# Designing a minibinder for an Olsenella phosphotransferase IIA component

The target is the putative lactose-specific phosphotransferase enzyme IIA component from Olsenella.

Target sequence: MDEESVQTSFEIIAMSGEARSKAYEALGSAKEGDFEVASSLLGEAQSALDKAHNIQTSLITRAARGESMTLDILLVHSQDHLMTSILALELIQELMELYRLRAEDRKETA

Starting binder: MTKRELAKRLAEKALRYAKRKGDTELEKVAKSIIIVLDGDFEVIEDFDEEEKKYIELLKKFSLDELFDTVVVIFVSNPEIWDEV

Folding the sequences together gives this model.
């Protein structure tokens, strides 16, 4: 195993997990009608995800320059965490919008 | 056997394999996973800077993420299954 690859993989997994956890908290707040809190938590989630994505971009840039790097299964596994967290945030944003629209509709009919 | 106990047994097997093969990086990874699974941080002064970095990152992992990491180690090093 290579130290840089292990550290990179662990960083991606940890930051992706943080982003996903924060996004689910945001969804929970939106369900309760706390849309300002939900938006703030989603912003924190996006910030963590951006950090993980920047790490991936750095790897791609190094590869494009012809730099040798070890591609191991742990690094590949970390990409699964990044990609699934990206999808989760996108879906949660859509769900939050649905809850926001539902809340606006209930106010208009009350 | 709990998922945490199983993960620890597998990580210990990976640690013995790493020591036997002289794979110092795998040794640090396996040791760091075991420390996080045990939650025993009272001996942290015995760890080098790399192990401390791994422990800090791994502490953010869920149990499922720790277990998956151990599985990935075994997939990457299938000879670990034969380690006594």

Every structure and binding outcome here is a computer prediction, not a measurement.

## Around the target's first helix

Q: With Tyr54Ser/Glu65Tyr in the binder, is predicted binding tightened or loosened?

A: Greatly loosened, with no reliable pose. In the starting template, Tyr54 in helix 3 covers the target's Val6, Gln7 and Phe10, while Glu65 in helix 4 forms a salt bridge with its Arg20. Serine is too small for the first job and tyrosine lacks the charge for the second, so either could be responsible.

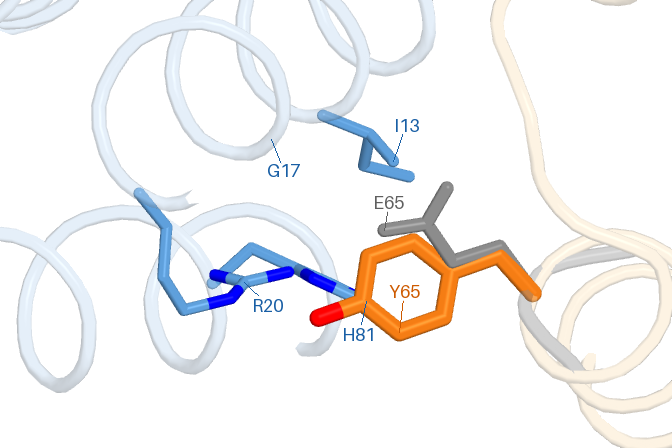
Glu65Tyr laid onto the template's pose near the target's Ile13, Arg20 and His81, with the old side chain gray, the new one orange and target residues blue. These views use one predicted model apiece and draw its polar contacts as dashes; the description keeps to bonds found in a majority of the models.

Q: Suppose Leu26Met/Leu58Lys were present. Would the binder be expected to do worse?

A: Yes, far worse, and it finds no convincing pose. Leu26 in helix 2 rests on the target's Met1, and Leu58 in helix 3 on its Phe10. Methionine is a mild swap, so the likelier problem is a charged lysine in hydrophobic packing.

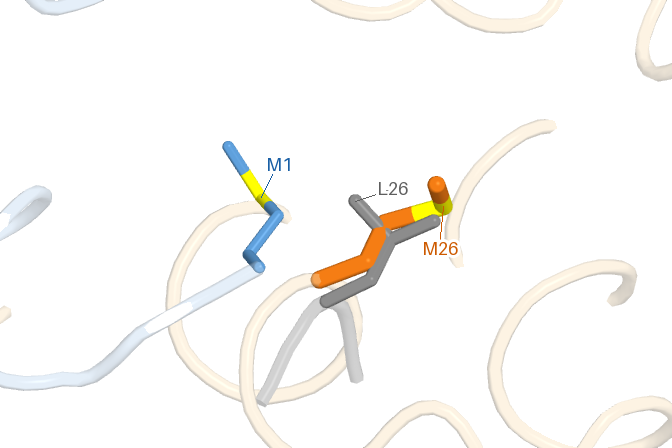
Leu26Met laid onto the template's pose beside the target's Met1.

## The target's N-terminus

Q: Compared with the template, does Asp23Leu/Ile73Tyr improve predicted binding?

A: No, it declines. Both original binder residues only graze the target's Met1. In the loop, Leu23 makes no lasting contact, while Tyr73 in helix 4 reaches the target's Met1 and Leu74. That extra packing does not explain the decline.

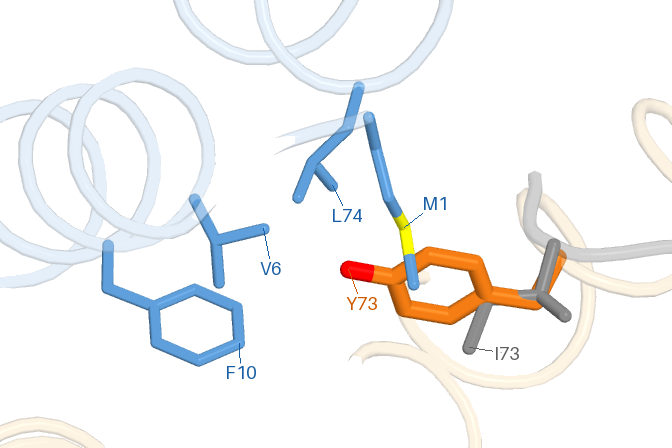
The binder's Ile73Tyr with the target's Met1, Val6, Phe10 and Leu74.

Q: What's the verdict on Glu25Thr?

A: Favourable: predicted binding improves. Glu25 in helix 2 lies against the target's first three residues, its negative charge close to Glu3. Neutral threonine still touches Met1 and Glu3 and hydrogen bonds to the Met1 backbone, as the binder's Asp23 now does too. Less repulsion and better anchoring probably both help. Thr25 joins the template.

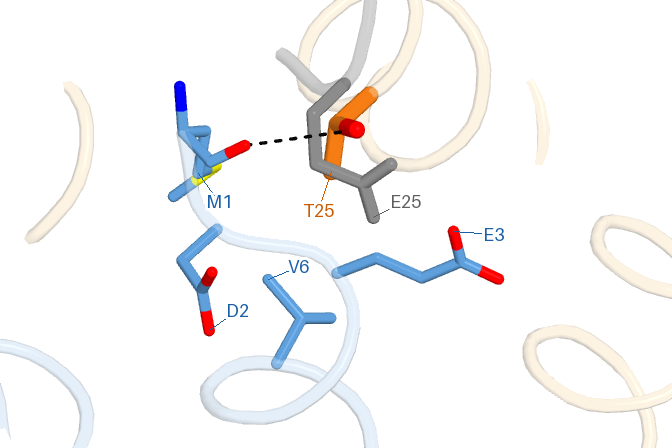
Glu25Thr beside the target's Met1, Asp2, Glu3 and Val6.

## Phe10 and the neighbouring target helix

Q: In the model, does Lys53Asp/Val72Gln tighten or loosen the complex?

A: It loosens it considerably. Position 53 in helix 3 only brushes the target's Gln7, before and after. Val72 in helix 4 nestles against the target's Ile73, Leu74 and His77, but polar glutamine keeps only His77. The lost hydrophobic packing is the more visible suspect.

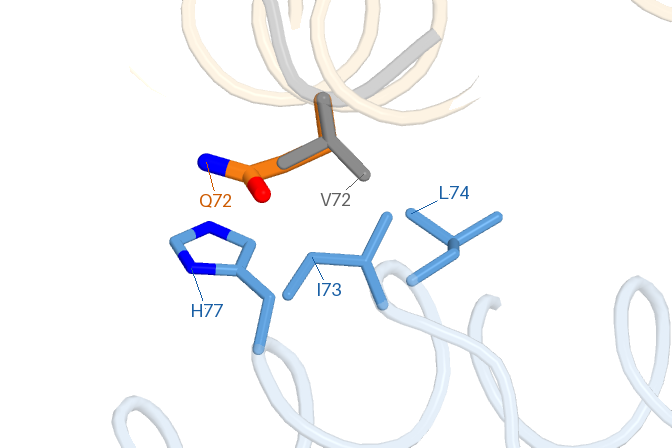
Val72Gln facing the target's Ile73, Leu74 and His77.

Q: True or false: Tyr54Asp/Leu57Ala is predicted to bind less tightly than the template.

A: True, by a wide margin, and no dependable pose emerges. Tyr54 covers the target's Val6 and Phe10, and Leu57, a helical turn away, meets Phe10 and Glu11. Shrinking both probably uncovers Phe10, and aspartate adds negative charge near an already acidic stretch.

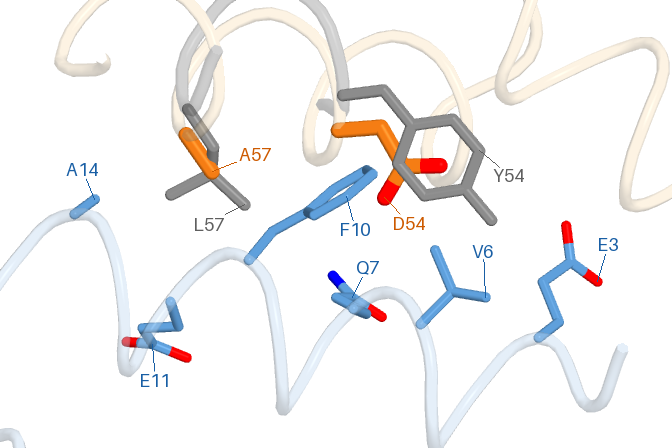
Tyr54Asp/Leu57Ala along the target helix from Glu3 to Ala14, including Phe10.

Q: With Leu57Gln/Glu65Pro, is the modelled binding tightened or loosened?

A: Loosened, by the look of it. Gln57 stays against the target's Phe10 and adds hydrogen bonds to Glu11 and the Gln7 backbone. Pro65 keeps contact with the target's His81 but loses the Arg20 salt bridge, and proline can disturb a helix. These costs may outweigh the new bonds.

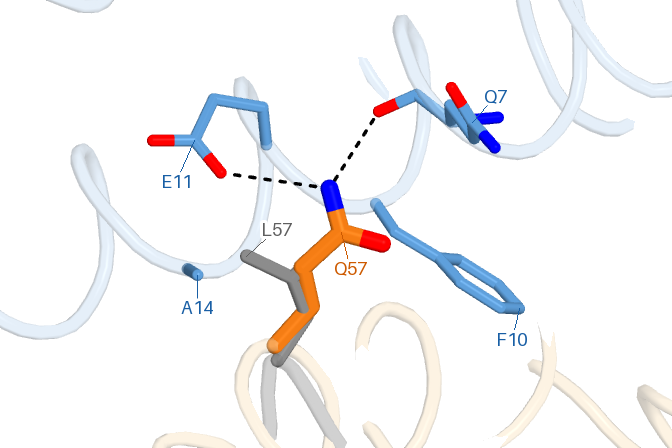
Leu57Gln among the target's Gln7, Phe10, Glu11 and Ala14.

Q: Suppose Phe61Met/Val72Gln were present. Would predicted binding be poorer?

A: Yes, much poorer, with no trustworthy pose. Phe61, in the loop after helix 3, spans the target's Phe10, Ile13 and Ala14. This mutant removes that ring along with Val72, plausibly weakening two hydrophobic patches at once.

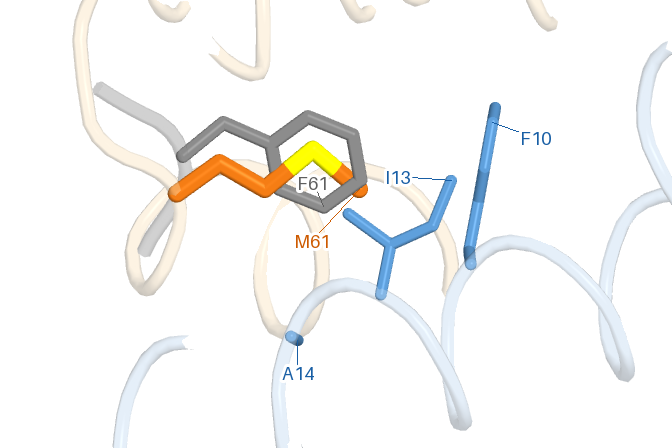
Phe61Met beside the target's Phe10, Ile13 and Ala14.

## The charged edges and Met1

Q: Does Glu65Arg improve on the template's predicted binding?

A: No, it falls sharply. Contact with the target's His81 survives, but the salt bridge to Arg20 gives way to two positive charges side by side. Since this substitution comes alone, it is good evidence that charge matters here.

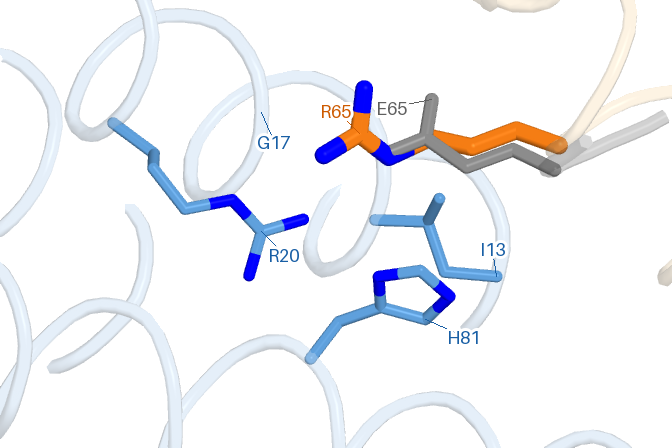
Glu65Arg near the target's Ile13, Gly17, Arg20 and His81.

Q: What's the verdict on Leu26Arg/Glu50Leu?

A: Neutral: predicted binding is about the same. Arg26 still lies against the target's Met1. Leu50 in helix 3 touches the target's Glu3 without glutamate's repulsion, and the binder's Lys28 gains a salt bridge to Glu3. However, Asp23 loses its hydrogen bond to Met1, so gains and losses may cancel. The template stays as it is.

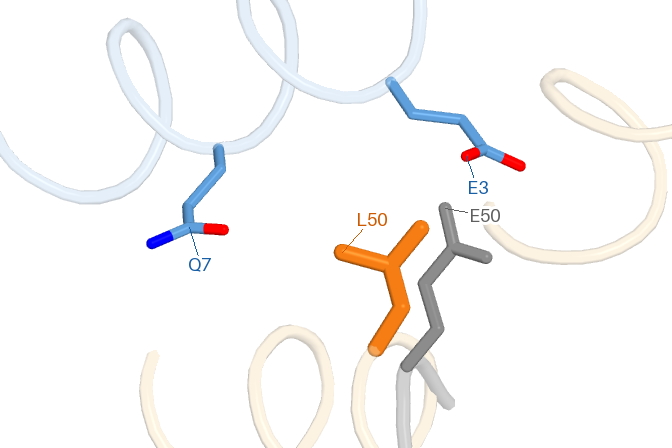
Glu50Leu next to the target's Glu3 and Gln7.

Q: In the model, does Leu26Phe/Asn77Tyr tighten or loosen the complex?

A: It tightens it. Phe26 takes over leucine's contact with the target's Met1. In the loop after helix 4, Asn77 makes no lasting contact, whereas the longer Tyr77 presses against Met1 and hydrogen bonds to its backbone. Aromatic rings suit methionine's sulfur-containing side chain, though neither substitution can claim the credit alone. Both enter the template.

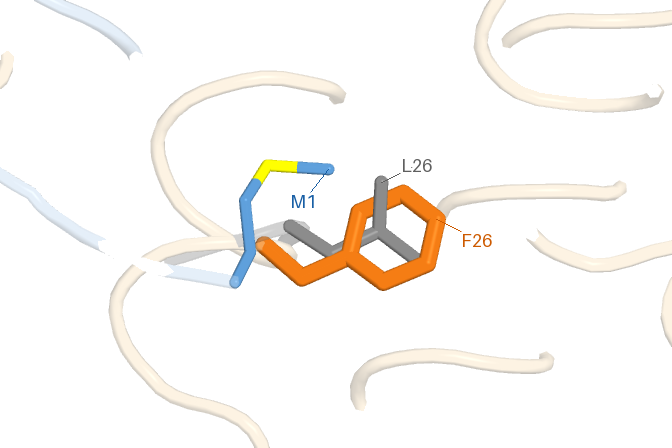
Leu26Phe against the target's Met1.

Q: True or false: Asp23Leu/Phe61Tyr is expected to bind less tightly than the template.

A: True, far less tightly, and the pose becomes uncertain. Leucine's side chain cannot replace Asp23's hydrogen bond to the target's Met1. Tyrosine keeps Phe61's ring but brings a hydroxyl to the nonpolar patch of the target's Phe10, Ile13 and Ala14. Either could be costly.

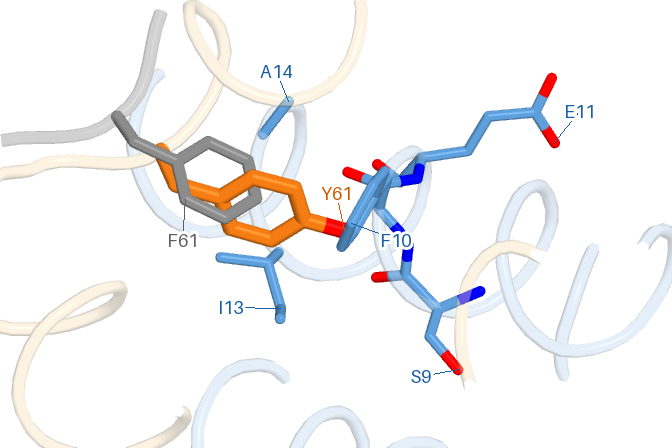
Phe61Tyr laid onto the template's pose near the target's Phe10, Ile13 and Ala14.

Q: With Thr25Arg/Thr69Ile, is predicted binding tightened or loosened?

A: Markedly loosened, although the new contacts look attractive. Arg25 forms a salt bridge with the target's Glu3 and hydrogen bonds to the Met1 backbone. Ile69 in helix 4 keeps threonine's contact with the target's Phe10 and adds Leu74. The binder's Tyr77 loses its bond to Met1 and Glu50 its contact with Glu3, but the contacts do not fully explain so large a drop.

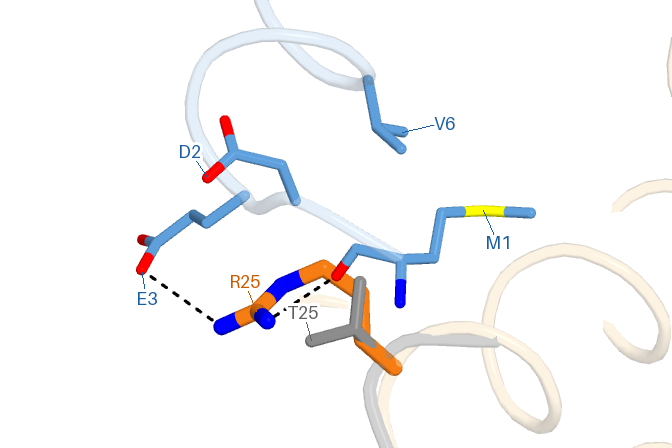
Thr25Arg beside the target's Met1, Asp2, Glu3 and Val6.

## Helix 4 and the hydrophobic centre

Q: Suppose Glu65Asp/Ser76Gln were present. Would the model make this a poorer binder?

A: No, a better one. The shorter Asp65 keeps the negative charge but loses the salt bridge, only skimming the target's Ile13, Arg20 and His81. Further along helix 4, Ser76 hardly reaches the target's Ile73, while Gln76 lies against it and hydrogen bonds to its backbone. That new grip may drive the gain, though neither substitution is tested alone. Both are carried into the template.

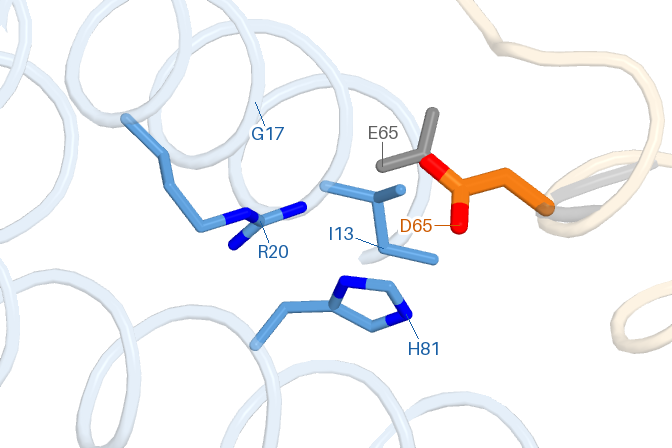
Glu65Asp near the target's Ile13, Gly17, Arg20 and His81.

Q: Compared with the template, does Val29Arg/Asp65Asn improve predicted binding?

A: No, it declines steeply, leaving no credible pose. Val29 in helix 2 fits among the target's Met1, Val6 and Phe10, probably a poor home for a long, charged arginine. Asn65 also removes the negative charge near the target's Arg20.

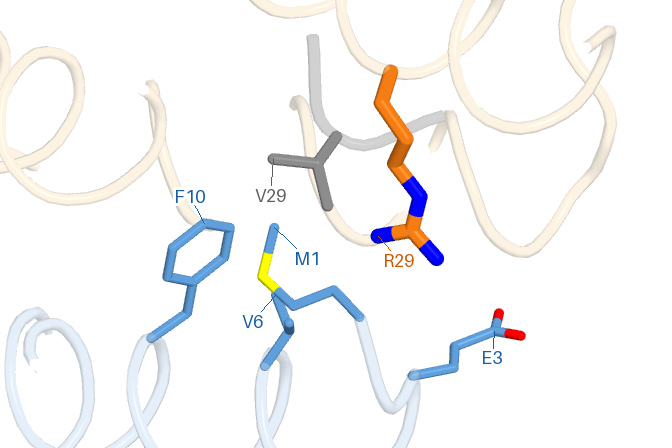
Val29Arg among the target's Met1, Glu3, Val6 and Phe10.

Q: What's the verdict on Phe61Met alone?

A: Unfavourable, with weaker predicted binding. Methionine touches the same target residues, Phe10, Ile13 and Ala14, so the contacts alone do not explain it. A flat, rigid ring presumably fits this patch better than a flexible chain.

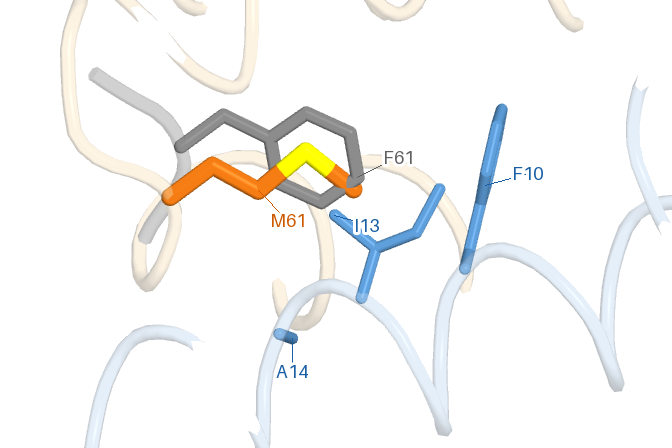
Phe61Met against the target's Phe10, Ile13 and Ala14.

## What this target wants

The best design carries Glu25Thr/Leu26Phe/Glu65Asp/Ser76Gln/Asn77Tyr. It is predicted to bind far better than the starting binder, with a confidently modelled interface.

Final binder: MTKRELAKRLAEKALRYAKRKGDTTFEKVAKSIIIVLDGDFEVIEDFDEEEKKYIELLKKFSLDDLFDTVVVIFVQYPEIWDEV

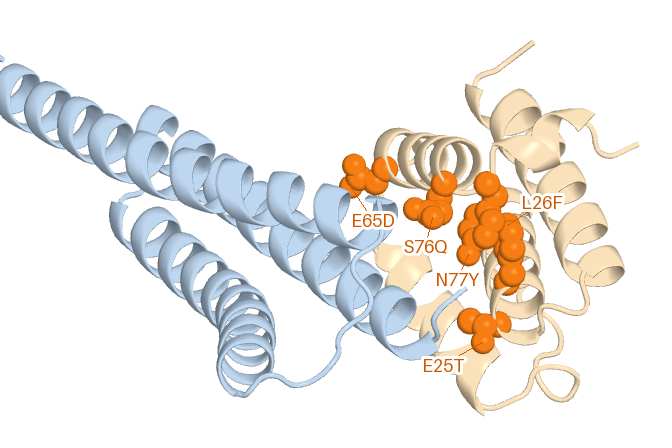
The final complex, with the target pale blue, the binder pale orange and side chains that differ from the start as orange spheres.

The predictions favour a largely hydrophobic cradle for the target's Phe10, built from the binder's Val29, Tyr54, Leu57, Leu58, Phe61 and Thr69, with phenylalanine preferred at 61. Mutants that put small or charged side chains at 29, 54, 57 or 58 fare badly, though each also carries a second substitution.

Around the target's Met1, they favour small, neutral Thr25, aromatic Phe26 and Tyr77, and backbone hydrogen bonds from Asp23 and Tyr77. At the target's Ile73 and Leu74, they favour nonpolar Val72, with Gln76 reaching the Ile73 backbone. Near the target's Arg20, binder position 65 does best when acidic, even without a salt bridge.

On these predictions, the things to avoid are positive charge at 65, glutamate at 25, leucine at 23, glutamine at 72, and giving up the hydrophobic cover on the target's Phe10.